# Substitutions in a nanobody against a DUF2604 domain-containing protein

The target was a DUF2604 domain-containing protein from Nitrososphaeria.

Target sequence: MSSQSSNQDTRGNTPRFQVIFVIQGREFPVTVNANQAIRGAVQQALHDSGNQGSADGWQLRTEDGHLLDLQQSFESQGITSTVKLFLSKGAGRGG

Starting nanobody, numbered sequentially along the chain: EVQLLESGGGLVQPGGSLRLSCAASGRTSIISSMAWFRQAPGKERELVSEIYNAGFTYYADSVKGRFTISRDNSKNTLYLQMNSLKPEDTAVYYCNAVNDTLAGIIDYWGQGTLVTVSS

This is the structural model for those sequences.
């Protein structure tokens, strides 16, 4: 079994999945591991979108508006499978 | 198509070092990230370390401070520098490359290189 081994993600390994980051109306897919901190994936997505790679001053939310803590892992915040997440500038504090 | 070829595995004493290499060929411009996984006998394959195209990295807790992932884009080669090796690091190490698309993830895998840490 080669390419689609998603059956392994619940059987003793940390799930690996894709987050689709929405940034300024555009979509940027990033593969993540459930136990990694969110910040690194956000920084990769920001870089891909042509923004600076720093997550400072950005907020990440679920589709229903729940704010995520970038220093915590995906799994600690209930995110363990492919999902769309929304990045936006916060109240201008990054400057 | 992306092809991955690992090298650098071998037998080493505890406390020793090895450097793994993974040469990527084919359509390497589609690669979004690269990673090292390992699988010890009787265990599930586990992520060791990952590097994104922009250079952001991830390390499993069990290897932090001892292993360093790096990538030479001019040679399309991924490296894993493994220092202070322990018997529990014994495993087959696999190179992985990912193409992230809006239609889904496409994974590419190497054949693996064996690392044995033993006196």
């Amino acid at each position: 079994m080669s390419s689609q081994s998603s059956n392994q993600d619940t059987r003793g390994n940390t799930p690996r999945f894709q987050v689709i980051f929405v940034i300024q109306g555009r979509e940027f897919p990033v593969t993540v591991n459930a136990n990694q901190a969110i910040r690194g994936a956000v920084q990769q997505a920001l870089h891909d979108s042509g923004n600076q790679g720093s997550a400072d001053g950005w907020q990440l939310r679920t589709e229903d508006g729940h704010l995520l803590d970038l220093q915590q892992s995906f799994e600690s915040q209930g995110i363990t499978s492919t999902v769309k997440l929304f990045l936006s500038k916060g109240a201008g504090r990054g400057g | 198509e992306v092809q991955l070829l690992e090298s650098g595995g071998g037998l080493v004493q505890p406390g020793g070092s090895l450097r793994l290499s993974c040469a990527a060929s084919g359509r390497t411009s589609i690669i979004s990230s690269m990673a090292w996984f390992r699988q010890a006998p009787g265990k599930e394959r586990e992520l060791v370390s990952e590097i994104y195209n922009a250079g952001f990295t991830y390390y499993a807790d069990s290897v932090k401070g001892r292993f360093t992932i790096s990538r030479d884009n001019s040679k399309n080669t991924l490296y894993l520098q493994m220092n202070s090796l322990k018997p529990e690091d014994t495993a087959v190490y696999y190179c992985n490359a990912v193409n992230d698309t809006l239609a889904g993830i496409i994974d590419y895998w190497g054949q693996g290189t064996l690392v044995t840490v033993s006196s």

Every structure and outcome here came from prediction rather than measurement.

## Phe56Tyr and Thr101Asn

With tyrosine in place of Phe56 and asparagine in place of Thr101, the nanobody was predicted to be an inferior binder. In CDR2, Phe56 had rested against target Gln43, Gln44 and Gly53, whereas the more polar tyrosine kept only Gln43. Binder residue 101 still hydrogen-bonded to target Gln18 through its backbone, so the ring substitution seemed the likelier cause.

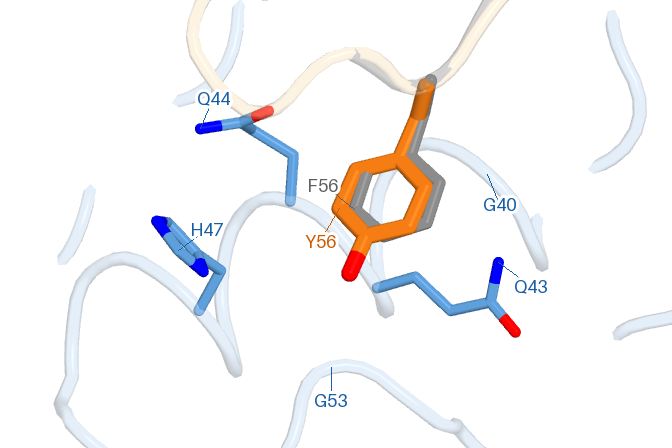
Phe56Tyr near target Gln43, Gln44 and Gly53, with the old side chain gray, the new one orange and target residues blue. Only one of the repeated predictions is pictured each time, with dashes for its possible hydrogen bonds; only those that persist from model to model count as bonds in the text.

## Val98Thr and Asp100Met

With threonine in place of Val98 and methionine in place of Asp100, the binder's predicted affinity fell sharply. In CDR3, Asp100 had hydrogen-bonded to target Gln18 and Thr31 and lain along the strand from Pro29 to Thr31, while binder Val98 only grazed the target. The variant could not be placed reliably, but methionine would be a poor stand-in for that carboxylate.

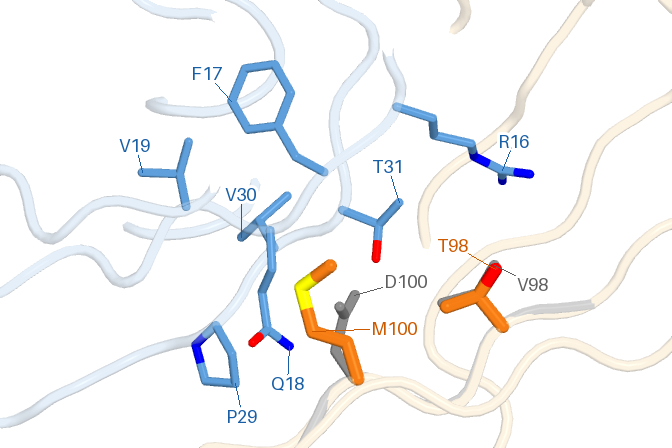
Asp100Met and Val98Thr, overlaid on the earlier pose, near target Arg16, Gln18 and Thr31.

## Leu102Gly and Asp107Pro

With glycine in place of Leu102 and proline in place of Asp107, the binder's modelled hold loosened greatly. Leu102 had covered target Glu27 and Pro29, and binder Asp107 had formed a salt bridge with target Arg16. No trustworthy pose emerged; either the missing side chains or an altered CDR3 backbone could have been responsible.

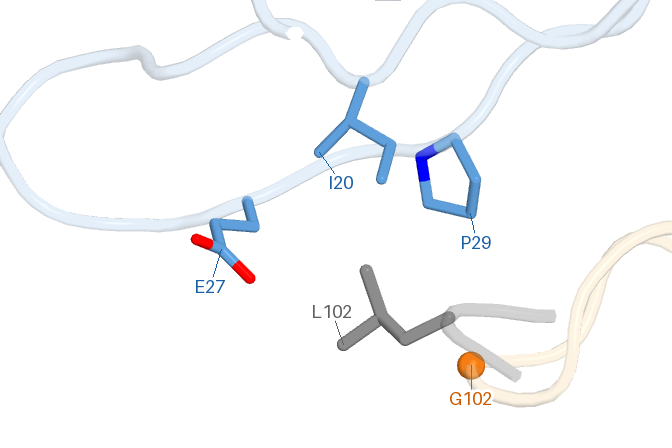
Leu102Gly, overlaid on the earlier pose, near target Ile20, Glu27 and Pro29.

## Ala54Asp and Asp100Gln

By the model's reckoning, the variant with aspartate in place of Ala54 and glutamine in place of Asp100 bound far more weakly than the running best. Its pose was uncertain. Binder Ala54 had sat against the target helix at Gln44 and His47, where a carboxylate may have fitted badly, and glutamine made binder position 100 longer and neutral.

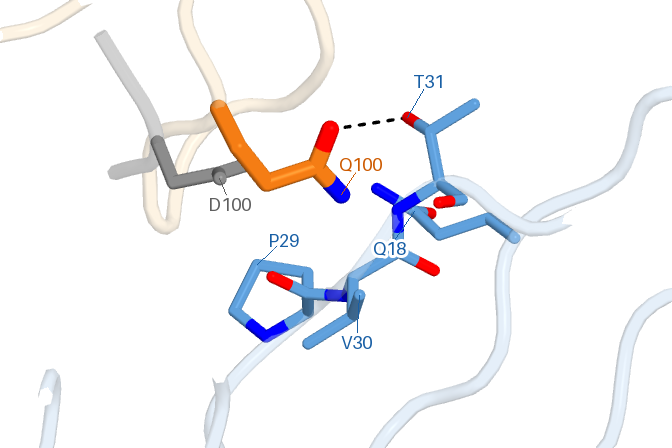
Asp100Gln beside target Gln18, Pro29, Val30 and Thr31.

## Val98Thr and Gly104Lys

Threonine in place of Val98 and lysine in place of Gly104 gave a markedly inferior binder in the prediction. Val98 had only brushed target Arg16 and Thr31, and binder Gly104 had scarcely reached target Gln18. These slight contacts did not explain the loss, and the variant offered no reliable pose to inspect.

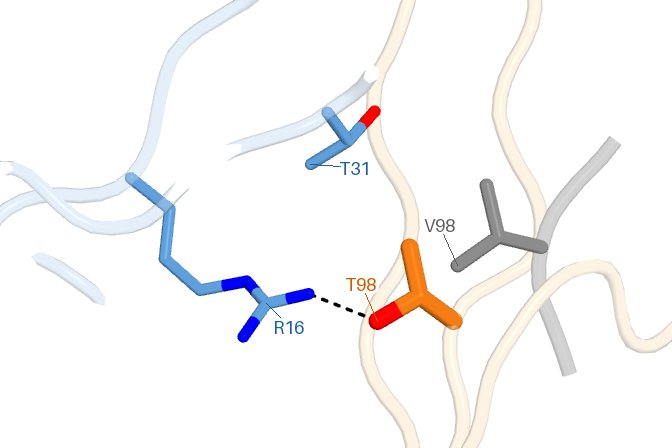
Val98Thr near target Arg16 and Thr31.

## Ala35Gln and Gly104Ile

With glutamine in place of Ala35 and isoleucine in place of Gly104, the binder's computed affinity stayed about where it was. Its Gln35 skimmed target Arg16, as alanine had, and also Asn33, while its Ile104 found no steady partner. Elsewhere, gains such as binder Phe37 against target Thr14 may have offset binder Asp100's lost packing against target Pro29 and Val30. Neither substitution was kept.

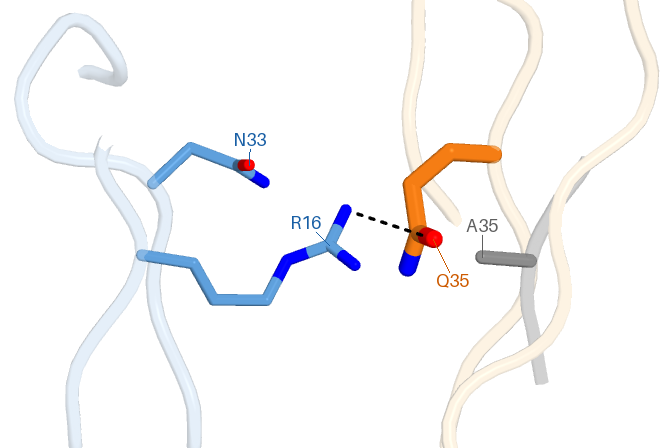
Ala35Gln near target Arg16 and Asn33.

## Asn53Tyr and Gly55His

With tyrosine in place of Asn53 and histidine in place of Gly55, the binder's predicted hold loosened. Before and after, position 53 only grazed target Gln44 and position 55 made no lasting contact. The contacts gave no explanation, though bulkier residues might have strained the CDR2 turn.

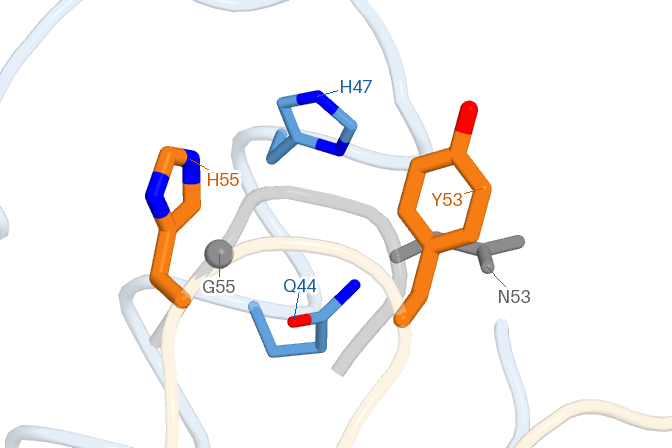
Asn53Tyr and Gly55His near target Gln44 and His47.

## Tyr58Asn and Thr101Trp

The variant with asparagine in place of Tyr58 and tryptophan in place of Thr101 was computed to bind much more weakly than the running best. Binder Tyr58 had hydrogen-bonded to target Asn35 and leaned on neighbouring Gln36. No dependable pose resulted. Asparagine may have been too short to reach that loop, or tryptophan may have disturbed the binder's backbone bond to target Gln18.

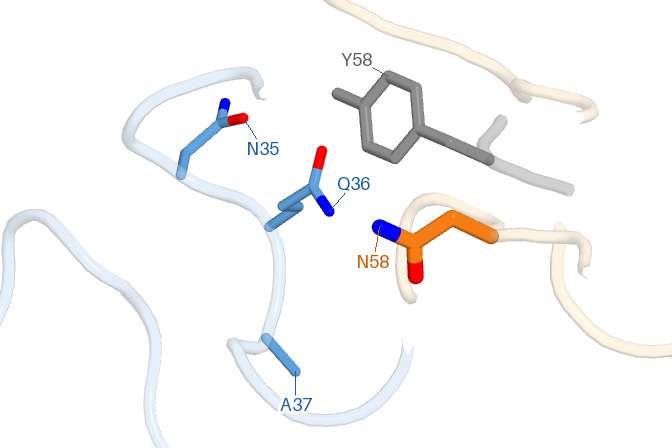
Tyr58Asn beside target Asn35, Gln36 and Ala37.

## Asp100Gly and Leu102His

With glycine in place of Asp100 and histidine in place of Leu102, the nanobody was expected to be a far poorer binder. Its placement was unresolved. Glycine left no side chain to bond with target Gln18 and Thr31, and histidine may have matched target Pro29 less well than the nonpolar leucine had.

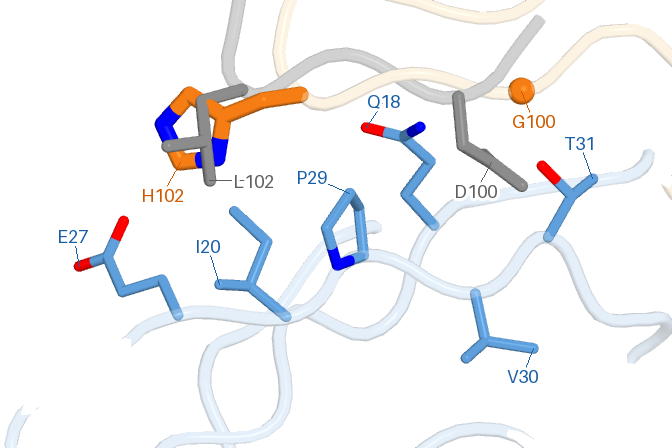
Asp100Gly and Leu102His near target Gln18, Glu27, Pro29 and Thr31.

## Asp100Trp and Gly104Thr

With tryptophan in place of Asp100 and threonine in place of Gly104, the binder's modelled affinity dropped steeply. No convincing pose was found. A large indole probably could not reproduce aspartate's compact polar fit with target Gln18 and Thr31, although the threonine may also have contributed.

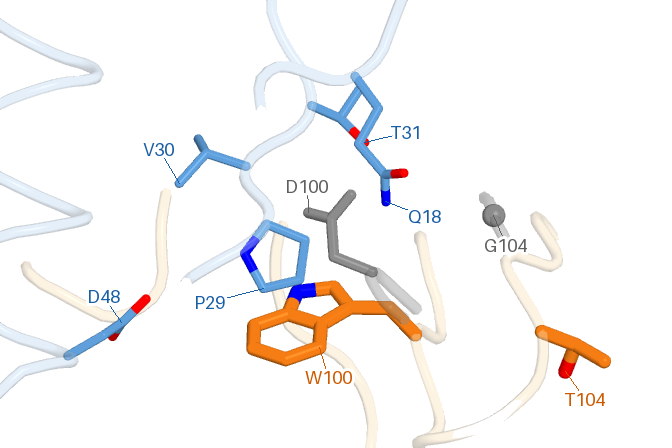
Asp100Trp and Gly104Thr, overlaid on the earlier pose, near target Gln18, Pro29 and Thr31.

## Tyr52Phe and Val98Leu

With phenylalanine in place of Tyr52 and leucine in place of Val98, the binder's computed hold slackened. The ring still lay against target Val30 and Gln44, but without its hydroxyl the hydrogen bonds to target Gln36 and the Thr31 backbone disappeared. Leucine made fuller contact with target Thr31 than valine had, which apparently did not compensate.

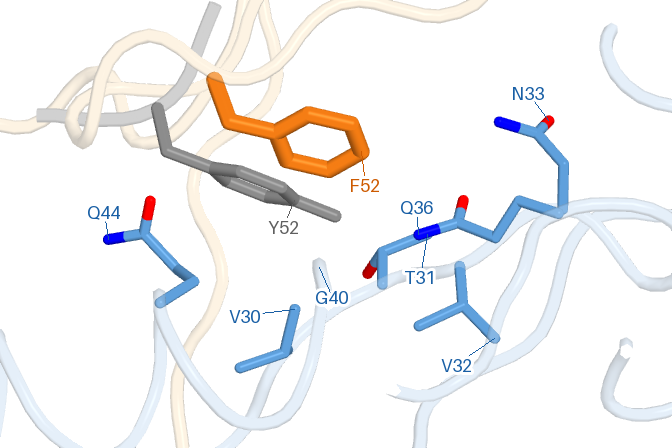
Tyr52Phe among target Val30, Thr31, Gln36 and Gln44.

## Ser32Asn and Asp107Phe

By the model's reckoning, the variant with asparagine in place of Ser32 and phenylalanine in place of Asp107 was a stronger binder than the running best. Binder position 107 traded its salt bridge with target Arg16 for packing against the same residue, plausibly because an aromatic face suits arginine's flat, charged group. Binder position 32 had no steady contact either way, though an indirect effect remained possible.

The pose also shifted, bringing binder Leu47 against target Thr14 and binder Ala54 against target Gln44, and leaving binder Arg45 near the similarly charged target Arg11. Both substitutions were carried forward.

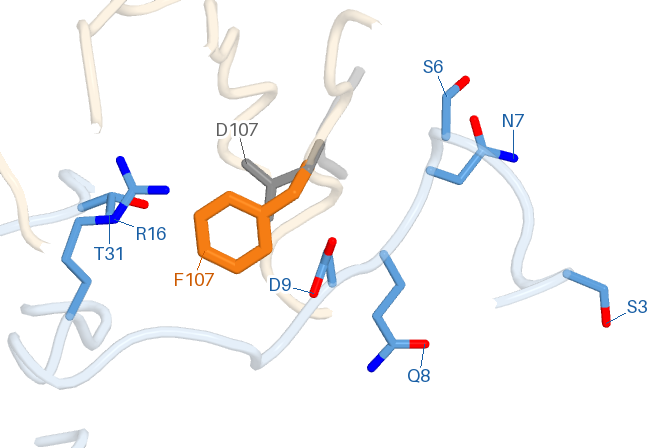
Asp107Phe near target Ser6, Asp9 and Arg16.

## Tyr52Phe and Asp100Gln

With phenylalanine in place of Tyr52 and glutamine in place of Asp100, the binder was predicted to be far inferior to the new running best. Position 52 again lost its hydrogen bonds. The glutamine bonded to target Thr31 and the Pro29 backbone, but not to target Gln18. Both substitutions thus removed polar links, and they may have shared the cost.

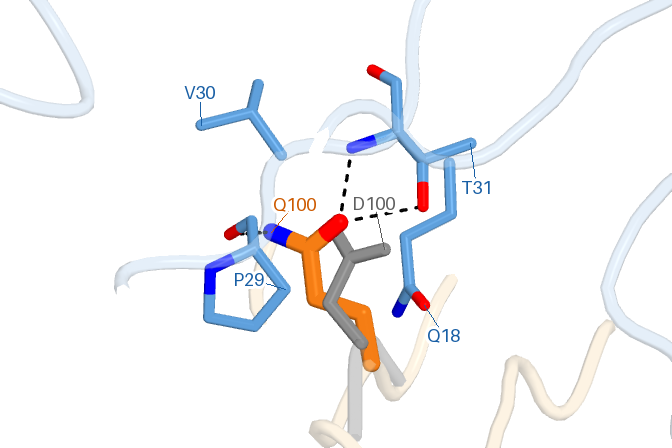
Asp100Gln alongside target Gln18, Pro29, Val30 and Thr31.

## Tyr58Gly and Gly104Leu

With glycine in place of Tyr58 and leucine in place of Gly104, the binder's predicted affinity fell a long way. In the running best, Tyr58 had lain across target Asn33, Asn35 and Gln36, while binder Gly104 hardly met the target. Losing the ring was a plausible cause, although the variant had no settled pose to confirm it.

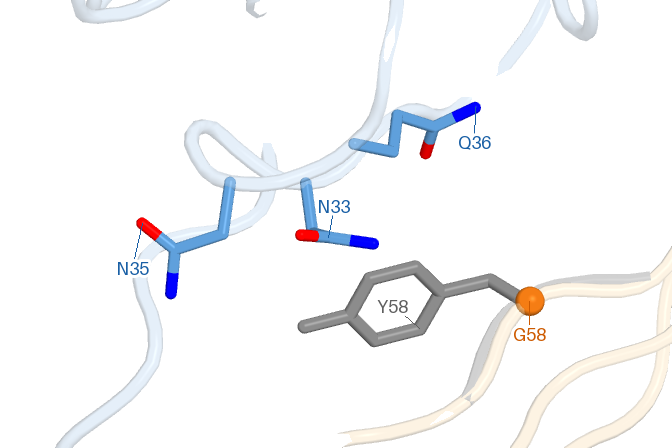
Tyr58Gly, overlaid on the earlier pose, beside target Asn33, Asn35 and Gln36.

## Asn96Ala and Gly104Asp

With alanine in place of Asn96 and aspartate in place of Gly104, the binder's modelled hold became much looser. The complex could not be modelled with confidence. Alanine lacked the amide that had hydrogen-bonded to target Arg16, and the new charge near target Gln18 may also have been unfavorable.

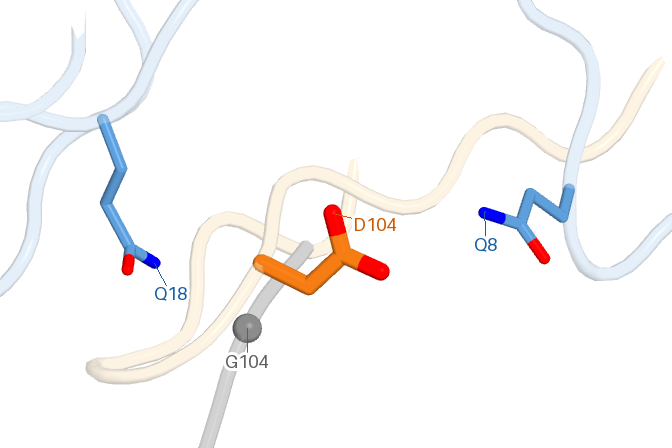
Gly104Asp, overlaid on the earlier pose, near target Gln8 and Gln18.

## Tyr58Trp and Asn99His

The variant with tryptophan in place of Tyr58 and histidine in place of Asn99 was computed to bind more strongly than the running best. Like tyrosine, tryptophan lay against target Asn33, Asn35 and Gln36, and its broader ring may have covered those amides better. Binder position 99 still had no stable contact, but could have influenced the shape of CDR3. Elsewhere, binder Leu47 gained packing against target Arg16. Both substitutions were kept.

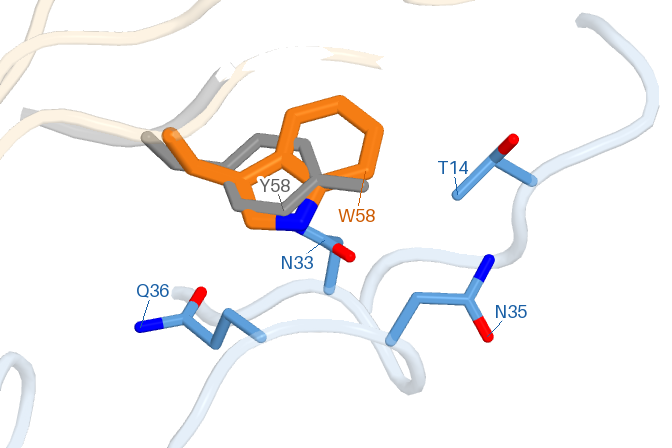
Tyr58Trp near target Thr14, Asn33, Asn35 and Gln36.

## Tyr52Trp and Ile105Glu

Tryptophan in place of Tyr52 and glutamate in place of Ile105 gave a much poorer binder in the prediction. Ile105 had nestled among target Ser6, Asn7, Phe17, Gln18 and Thr31, where burying a charge would probably be costly. Tryptophan added bulk and lacked the hydrogen-bonding hydroxyl of binder Tyr52. Without a credible pose, either explanation remained open.

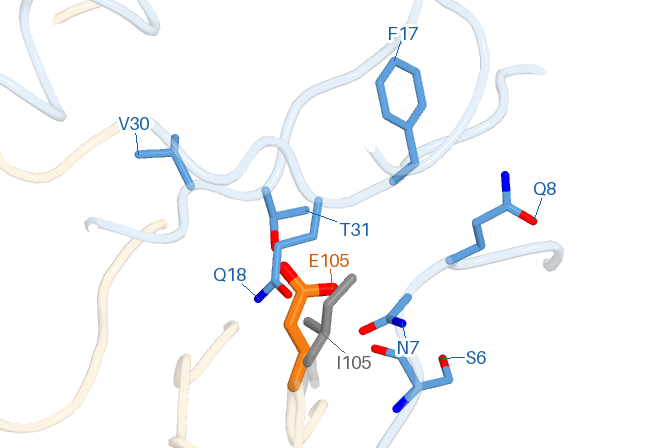
Ile105Glu, overlaid on the earlier pose, among target Ser6, Phe17, Gln18 and Thr31.

## The best design and what the target wants

The overall best carried Ser32Asn, Tyr58Trp, Asn99His and Asp107Phe. It had a confidently modelled interface and was predicted to bind far better than the starting nanobody.

Final sequence: EVQLLESGGGLVQPGGSLRLSCAASGRTSIINSMAWFRQAPGKERELVSEIYNAGFTWYADSVKGRFTISRDNSKNTLYLQMNSLKPEDTAVYYCNAVHDTLAGIIFYWGQGTLVTVSS

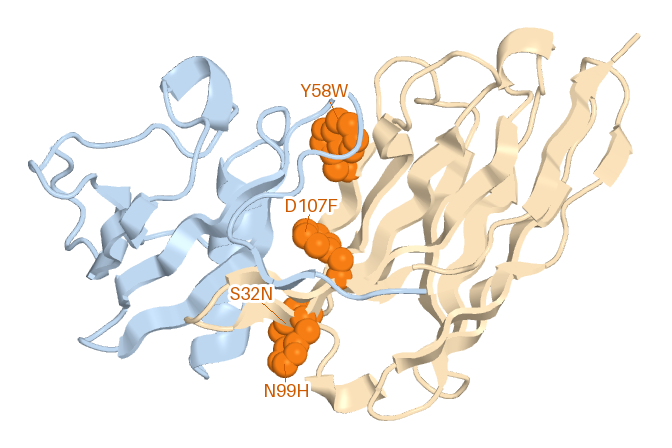
The whole final complex, with the target pale blue, the binder pale orange and side chains that differ from the start as orange spheres.

The predictions favored a precise polar centre on the binder: Asp100 bonded to target Gln18 and Thr31, and the binder's Tyr52 bonded to target Gln36 and the Thr31 backbone. Every variant that altered either position fared worse. Around that centre they favored aromatic faces, with binder Trp58 over target Asn33, Asn35 and Gln36, and binder Phe107 against target Asp9 and Arg16. The best binder also retained nonpolar Leu102 and Ile105 against the target's strands, and its Asn96 amide toward target Arg16.

The predictions argued against stripping the ring from binder position 58, removing the hydroxyl at 52, replacing the short carboxylate at 100, or putting charge at 104 or 105. Because substitutions always came in pairs, each of these preferences remained an inference.